# Side-chain swaps in a nanobody directed at a Lactobacillus DegV family protein

Target, a DegV family protein from Lactobacillus: MKIALVTDSTSVLTDQEVKDNNINVVPIPVIVGDKEYLEGVNITSAELFEKQKQGAAFPKTSQPSMGQMIELCNKLHGEGYEAIIAITLSSGISGFYQNMVNMAHNNPEYNLYPYDSKMTVRLQGYLVLAAARMIKMAWNQKLF

Starting nanobody, numbered sequentially along the chain: EVQLVESGGGLVQAGGSLRLSCVASGIDIEHAMLAWYRQPPGNERDWVATIFSTLILYADSVKGRFTVSRDNAKNTLYLQMNSLEPEDTATYYCWDPENEIWGQGTLVTVSS

The predicted pose of the binder on its target:
């Protein structure tokens, strides 16, 4: 079974980790003061930290649009992925998990499995890397 | 400290059944991502099955014969093995990829 792994940008995975593990990262808008940014697209974690040092308000996050997620799932389905695991930031601080549950229910053809990390930032990232190891071992167990 | 302890291995004739247990401590089985692996004598460890949220995946060699389940009250992962064949002879391990912890294993021997 070919399995796609999806997470949001609040996982704070490095570019190398994303490449090495074939992870699909969905950008989440980050609001600093009155300006909106997409972490991993037009702002880095370092730049965000520098803005905070300069007295910017604490950043807030939102969630990816349903259109973004439908487009990604269509792309992954078209690439031959038979299942999609989406590891989201905590449902305690975002509606993203519940939106993915609703999407999985309404679009059974995606074979979408949302997973509530119940965490964010680096702890969410570690969980994603653990899932990547399990997927690799399920597909490539006899190669190494 | 995370620990995984397998049990339930033994000698069984071909066509028989066994149920293996993996008792976890230091983690909550309900939320864990866990896998079963097996190491045939003189060979590398082979993937058997994975439980990942509501998704359960099986190696092609065991589909339809093996079933994974869990008992959250006992913090235990199970591997029900039916229609056993001599090639199922191996030491069976459970594995926690998040903590990178293996159990000590339980030996299953399937005789002809």
């Amino acid at each position: 079974m070919k399995i796609a792994l999806v997470t949001d940008s609040t996982s704070v995975l490095t570019d190398q980790e994303v490449k090495d593990n074939n992870i699909n990262v969905v950008p989440i808008p980050v609001i600093v003061g009155d300006k909106e940014y997409l972490e991993g697209v037009n702002i880095t974690s370092a730049e965000l930290f520098e803005k905070q040092k300069q007295g910017a308000a604490f950043p807030k996050t939102s969630q990816p649009s349903m259109g973004q997620m439908i487009e990604l799932c269509n792309k992954l389905h078209g690439e031959g992925y038979e299942a999609i695991i989406a590891i989201t930031l905590s449902s305690g601080i975002s509606g993203f998990y519940q939106n993915m549950v609703n999407m999985a229910h309404n679009n059974p053809e995606y074979n979408l499995y949302p997973y509530d990390s119940k965490m964010t930032v680096r702890l969410q990232g570690y969980l994603v890397l653990a899932a990547a190891r399990m997927i690799k071992m399920a597909w490539n167990q006899k190669l190494f | 400290e995370v620990q995984l302890v397998e049990s339930g291995g033994g000698l069984v004739q071909a066509g028989g059944s066994l149920r293996l247990s993996c008792v976890a401590s230091g983690i909550d089985i309900e939320h864990a991502m866990l896998a079963w692996y097996r190491q045939p004598p003189g060979n590398e460890r082979d993937w058997v099955a994975t439980i990942f949220s509501t998704l359960i995946l099986y190696a092609d060699s065991v589909k339809g014969r093996f079933t994974v389940s869990r008992d959250n009250a006992k913090n235990t992962l199970y591997l029900q093995m039916n229609s056993l064949e001599p090639e199922d002879t191996a030491t069976y391990y459970c594995w926690d990829p998040e903590n990178e912890i293996w159990g000590q294993g339980t030996l299953v021997t399937v005789s002809s």

All structures and effects described here are computed rather than measured, and real binding may differ.

## M33L and E98T

In essence, M33L with E98T leaves predicted binding about as it was. Leu33 in CDR1 keeps the methionine's packing against target Ala130, Ala131 and Met134 but loses Leu127. In CDR3, Glu98 rests on target Ala130, whereas Thr98 only grazes that area. The starting design remains the incumbent.

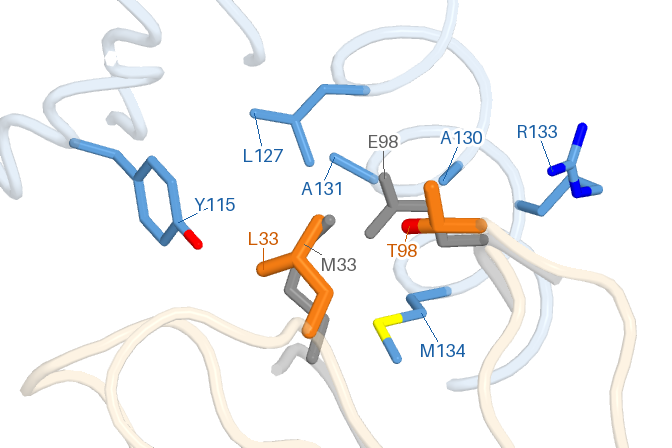
M33L and E98T, with old side chains in gray, new ones in orange, and target residues including Leu127, Ala130 and Met134 in blue. Here and below, any dashes link polar atoms that lie close in one sampled model; only those that persist from model to model count as bonds in the text.

## M33V and E100V

The M33V and E100V variant is predicted to reduce affinity. The incumbent's Met33 lies along the target helix from Leu127 to Met134, and its Glu100 brushes target Arg133. The variant cannot be placed reliably, so valine's shorter reach and the lost charge are only possible causes. Neither swap is kept.

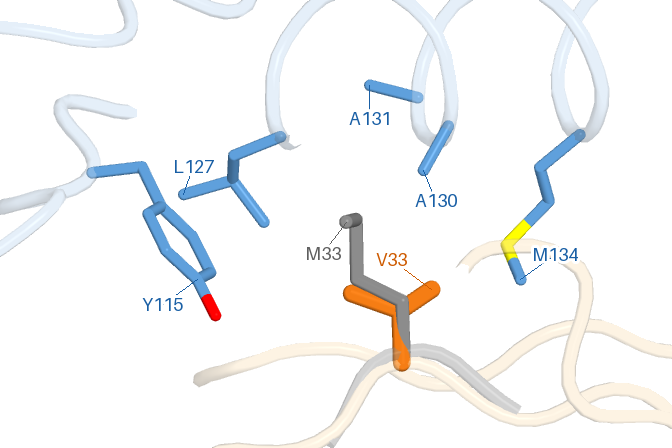
M33V overlaid on the earlier pose, beside target Leu127, Ala130, Ala131 and Met134.

## I56L and P97L

Following I56L and P97L, the modelled complex is much more stable. Pro97 contacts target Met134 and makes a backbone hydrogen bond to Arg133; Leu97 instead nestles against target Tyr115, Leu127, Ala130 and Ala131. Leu56 just reaches target Met1, where Ile56 has no lasting contact.

The pose shifts: binder Met33 leaves target Leu127 and Ala130 for Ile85 and Tyr115, binder Trp47 gains target Met137, and binder His31 loses its backbone hydrogen bond to target Tyr115. Leucine plausibly fills the nonpolar space above the small alanines, although neither swap is tested alone. This variant becomes the incumbent.

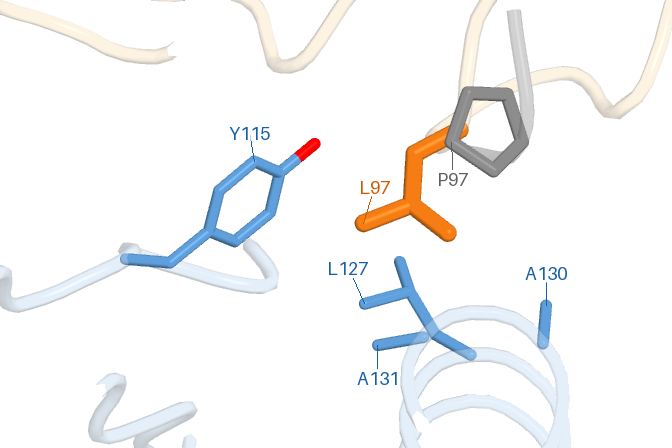
P97L with the old binder overlaid on the new pose, among target Tyr115, Leu127, Ala130 and Ala131.

## L97M and E100Y

For this binder, L97M with E100Y is expected to hinder binding severely. In the incumbent, Leu97 occupies its nonpolar patch, while Glu100 now lies against target Ala130 and forms a salt bridge with Arg133. No dependable pose emerges for the variant. Tyrosine cannot supply that charge, and the more flexible methionine may fit less snugly. The incumbent stands.

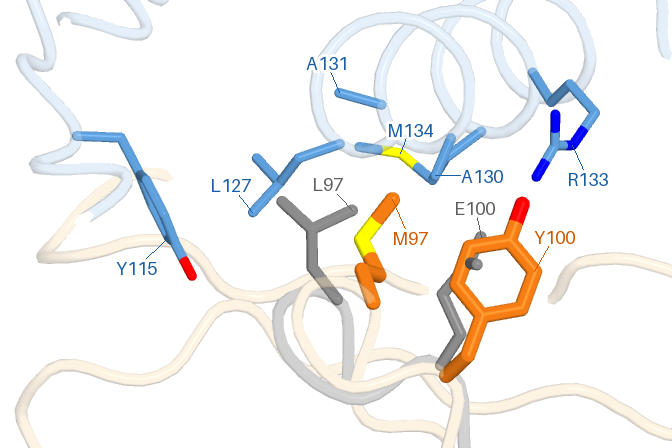
L97M and E100Y overlaid on the earlier pose, near target Leu127, Ala130 and Arg133.

## E98M and E100R

Should E98M and E100R be made, recognition of the target is predicted to deteriorate. Met98 packs against target Tyr115 and Ser117, where Glu98 makes only glancing contacts. Arg100 trades the salt bridge to target Arg133 for a hydrogen bond to the backbone of target Tyr126. Binder Met33 gains target Met134, but binder Leu97 loses target Tyr115. The added packing may not repay the lost charge pair, and both swaps are dropped.

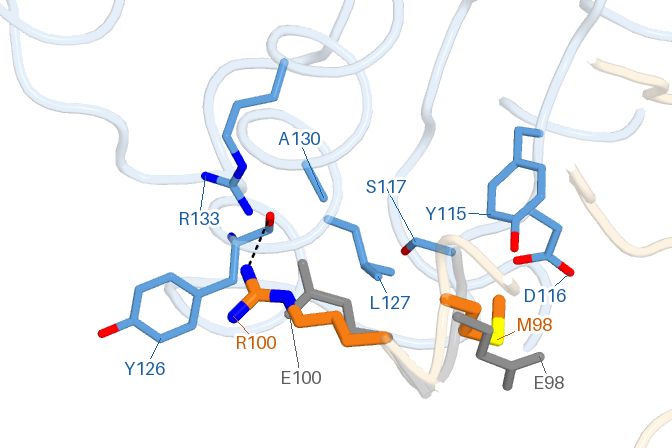
E98M and E100R beside target Tyr115, Ser117, Tyr126 and Arg133.

## T54D and L55F

The net effect of T54D with L55F is a sharp fall in predicted binding. Thr54 hydrogen-bonds to target Tyr113, which Asp54 hardly touches. Phe55 retains the leucine's contacts with target Ile85 and Tyr113 and adds Ile3 and Ala83. Wider contact is evidently not enough, perhaps because the hydrogen bond is lost or the ring fits awkwardly. The incumbent is unchanged.

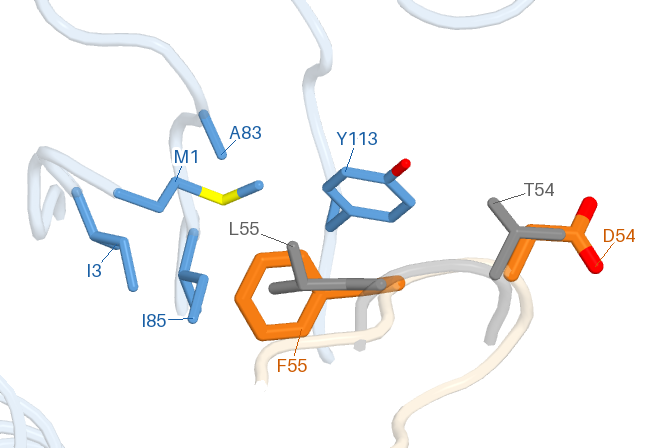
T54D and L55F with target Ile3, Ala83, Ile85 and Tyr113.

## H31Y and E98M

In the modelled complex, H31Y with E98M is a strongly affinity-reducing change. Both original residues only skim the target. Tyr31 makes a backbone hydrogen bond to target Tyr115 and leans on Lys118, while Met98 meets target Leu127. The pose moves, however: binder Leu97 gains target Met134, but binder Met33, Trp47 and Phe52 lose target Ile85, Met137 and Tyr113, respectively. Those losses may outweigh the local gains, and the variant is set aside.

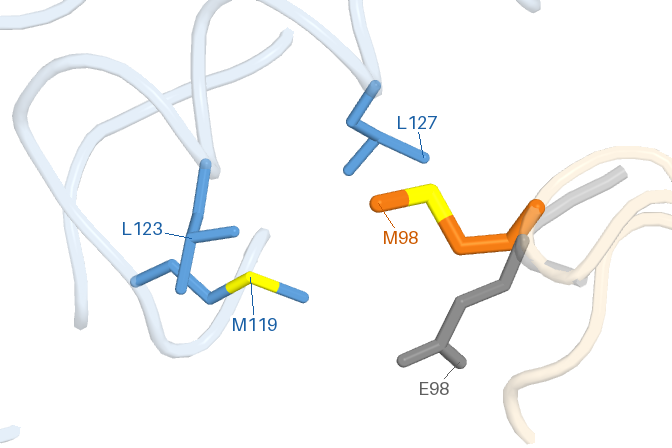
E98M with the old binder overlaid on the new pose, near target Met119, Leu123 and Leu127.

## L55I and L57V

After L55I and L57V, the complex is predicted to be far less stable. The incumbent's Leu55 sits on target Ile85 and Tyr113, and its Leu57 on target Met1 and Ile3. The variant has no trustworthy pose. Both replacements are nonpolar but branch nearer the backbone, suggesting that shape matters in this part of CDR2. Both leucines stay.

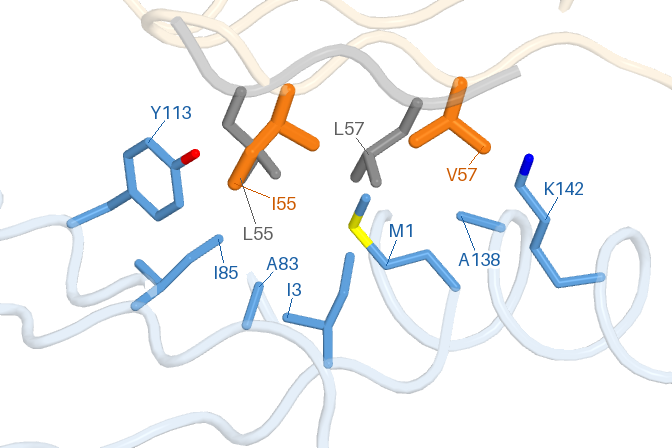
L55I and L57V with target Met1, Ile3, Ile85 and Tyr113.

## F52K and T54N

F52K with T54N greatly hinders this nanobody's computed binding. Phe52 covers the target strand at Tyr113, Pro114 and Tyr115, while Thr54 hydrogen-bonds to Tyr113. The variant's placement is uncertain, but a charged lysine is probably a poor substitute for a ring on this aromatic surface. Neither swap is retained.

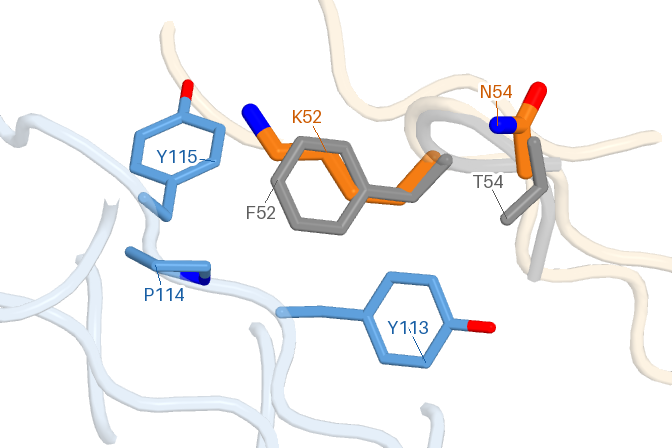
F52K and T54N overlaid on the earlier pose, against target Tyr113, Pro114 and Tyr115.

## H31L and F52V

If H31L and F52V are made, recognition is expected to deteriorate markedly. His31 only brushes target Tyr115, whereas Phe52 spans the strand from Tyr113 to Tyr115. Valine may be too small to do the same, though the variant yields no reliable structure to confirm this. The incumbent holds.

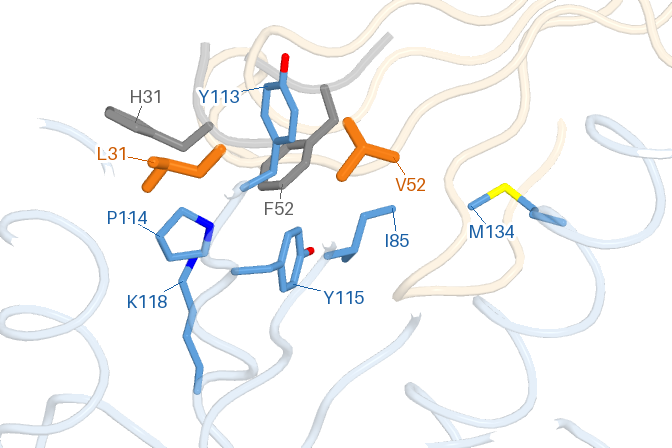
H31L and F52V near target Tyr113, Pro114, Tyr115 and Lys118.

## T50V and L57Y

What T50V and L57Y do is cut predicted binding steeply. In the incumbent, Thr50 touches target Met134, and Leu57 target Met1 and Ile3. The swaps remove a hydroxyl and introduce a bulky ring, but without a credible pose the contacts cannot explain the loss. Both are discarded.

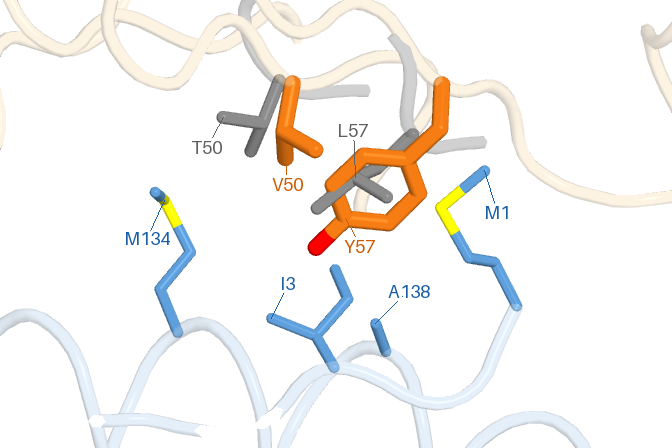
T50V and L57Y with target Met1, Ile3, Met134 and Ala138.

## M33W and L56M

The M33W and L56M variant lowers computed affinity. Trp33 keeps the methionine's contacts with target Ile85 and Tyr115 and extends to Ala131 and Met134, while Met56 gives up a faint touch on target Met1. Binder Phe52 loses target Pro114 and binder Leu97 loses target Tyr115, so the large indole may displace its neighbors. The incumbent is retained.

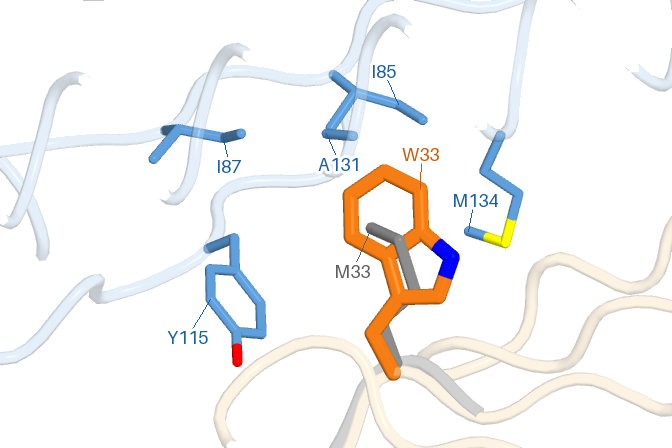
M33W among target Ile85, Tyr115, Ala131 and Met134.

## S53V and L55Y

Following S53V and L55Y, the modelled complex is much less stable. Ser53 and Leu55 both lie against target Tyr113, with the leucine also reaching Ile85. No convincing pose is found for the variant; tyrosine may be too large or polar for the leucine's site. Neither swap carries forward.

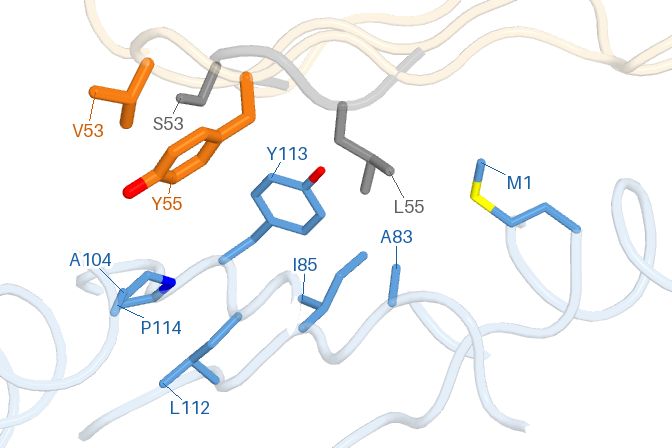
S53V and L55Y near target Ile85, Tyr113 and Pro114.

## L57R and E98A

For this binder, L57R with E98A is predicted to help binding greatly. Where Leu57 contacts target Met1 and Ile3, Arg57 lies against Ala138 and Trp139 and hydrogen-bonds to the Ala138 backbone. Arginine may suit this helix end because it combines a long aliphatic stem with a hydrogen-bonding tip. Ala98, like the glutamate, makes only light contact, although removing its charge could also contribute.

Binder Met33 and Tyr37 gain target Met134, and binder Thr50 gains target Trp139. Meanwhile, Met33 releases target Ile85 and Tyr115, and binder Phe52 releases target Pro114. This variant becomes the incumbent.

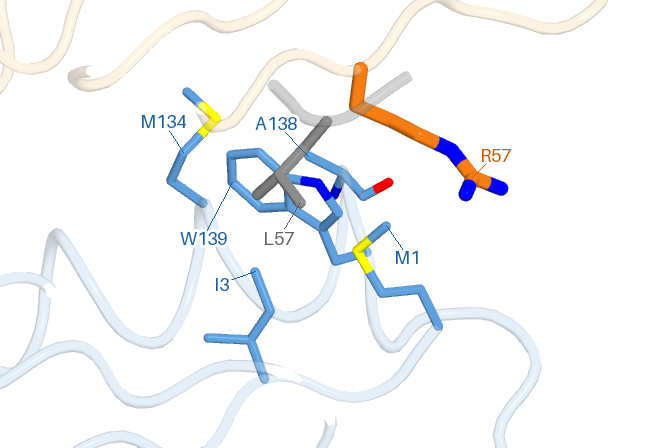
L57R with target Met1, Ile3, Ala138 and Trp139.

## L55A and L56F

Should L55A and L56F be made, predicted recognition deteriorates sharply. Leu55 now sits among target Ile3, Ile85, Tyr113 and Trp139, while Leu56 merely grazes Trp139. The variant cannot be positioned with confidence, but alanine would probably leave this hydrophobic site underfilled. The incumbent stands.

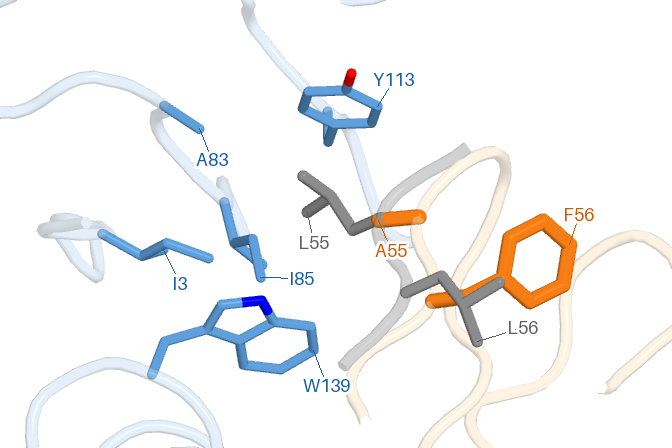
L55A and L56F overlaid on the earlier pose, beside target Ile3, Ile85, Tyr113 and Trp139.

## T50S and L55F

Put simply, T50S with L55F greatly reduces expected binding. Thr50 contacts target Met134 and Trp139, and Leu55 also meets that tryptophan within its hydrophobic site. Serine removes a methyl group and phenylalanine adds rigid bulk; either might disturb this packing, but the variant's pose is unresolved. Both swaps are dropped.

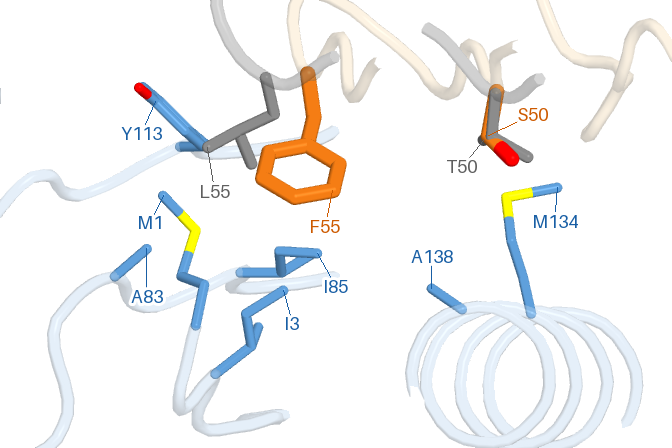
T50S and L55F with target Ile3, Ile85, Tyr113 and Met134.

## F52P and L56R

F52P with L56R is predicted to be a strongly affinity-reducing change. The incumbent's Phe52 rests on target Ile85, Tyr113 and Tyr115, and its Leu56 scarcely touches target Trp139. Proline removes the aromatic ring and could distort CDR2, though no dependable pose is available to show it. The variant is not kept.

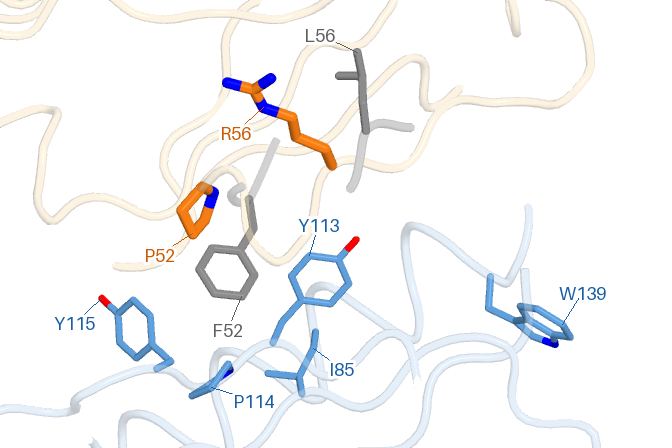
F52P and L56R near target Ile85, Tyr113, Tyr115 and Trp139.

## S53Q and N99G

With S53Q and N99G, the modelled complex is more stable. Gln53 preserves the serine's packing against target Tyr113 and adds a hydrogen bond to the backbone of Pro114, plausibly through its longer reach. Neither Asn99 nor Gly99 has a persistent target contact, but an indirect effect on CDR3 cannot be excluded. Both swaps are adopted.

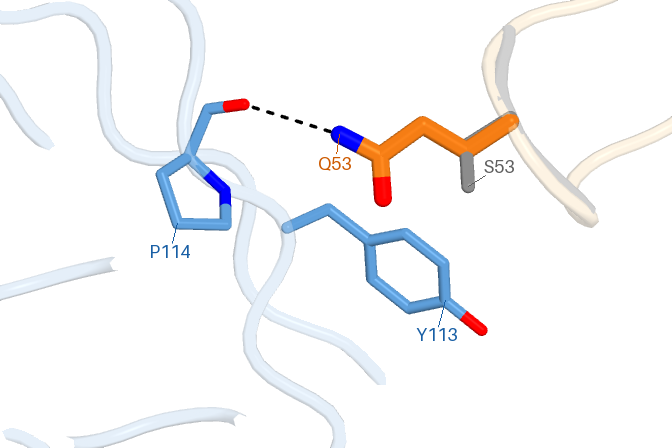
S53Q beside target Tyr113 and Pro114.

## The design carrying S53Q, I56L, L57R, P97L, E98A and N99G

The best design overall, predicted to bind far better than the starting nanobody: EVQLVESGGGLVQAGGSLRLSCVASGIDIEHAMLAWYRQPPGNERDWVATIFQTLLRYADSVKGRFTVSRDNAKNTLYLQMNSLEPEDTATYYCWDLAGEIWGQGTLVTVSS

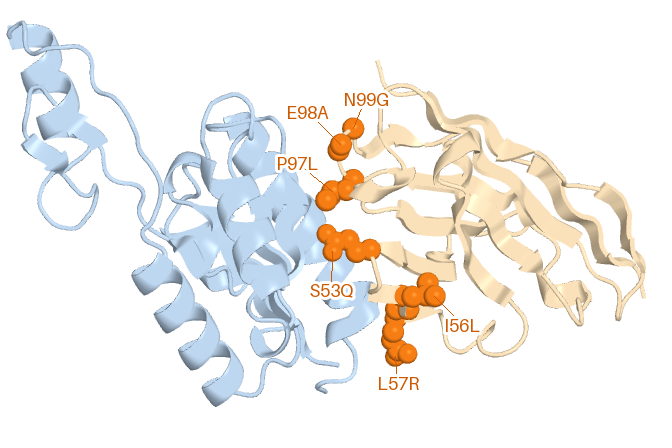
The whole final complex, with the target in pale blue, the binder in pale orange, and side chains that differ from the start as orange spheres.

## What the target wants from a binder

The predictions favor closely fitted nonpolar packing across the target's strands and helix, supported by polar contacts. Because every variant carries two swaps, preferences at single positions remain inferences.

On the strands, they favor aromatic Phe52 over target Ile85, Tyr113 and Tyr115, and Leu55 in the site formed by target Met1, Ile3, Ile85, Tyr113 and Trp139. Between these binder residues, neutral Gln53 and Thr54 hydrogen-bond to the target's Pro114 backbone and Tyr113, respectively.

On the helix, they favor aliphatic Leu97 over target Leu127, Ala130 and Ala131, acidic Glu100 opposite target Arg133, and long, hydrogen-bonding Arg57 at target Ala138 and Trp139. Binder Met33, Tyr37, Trp47, Thr50 and Trp95 provide largely nonpolar cover for target Met134 and Met137. Small residues are accommodated at binder positions 98 and 99.

The predictions disfavor every variant that replaces binder Phe52, Leu55 or Glu100, as well as those altering Thr50 or Thr54. At position 55 this holds for smaller, differently branched and aromatic residues alike. Bulk added merely for contact is also best avoided: variants with Tyr31, Trp33 or Phe55 can touch more of the target locally and still have weaker predicted binding.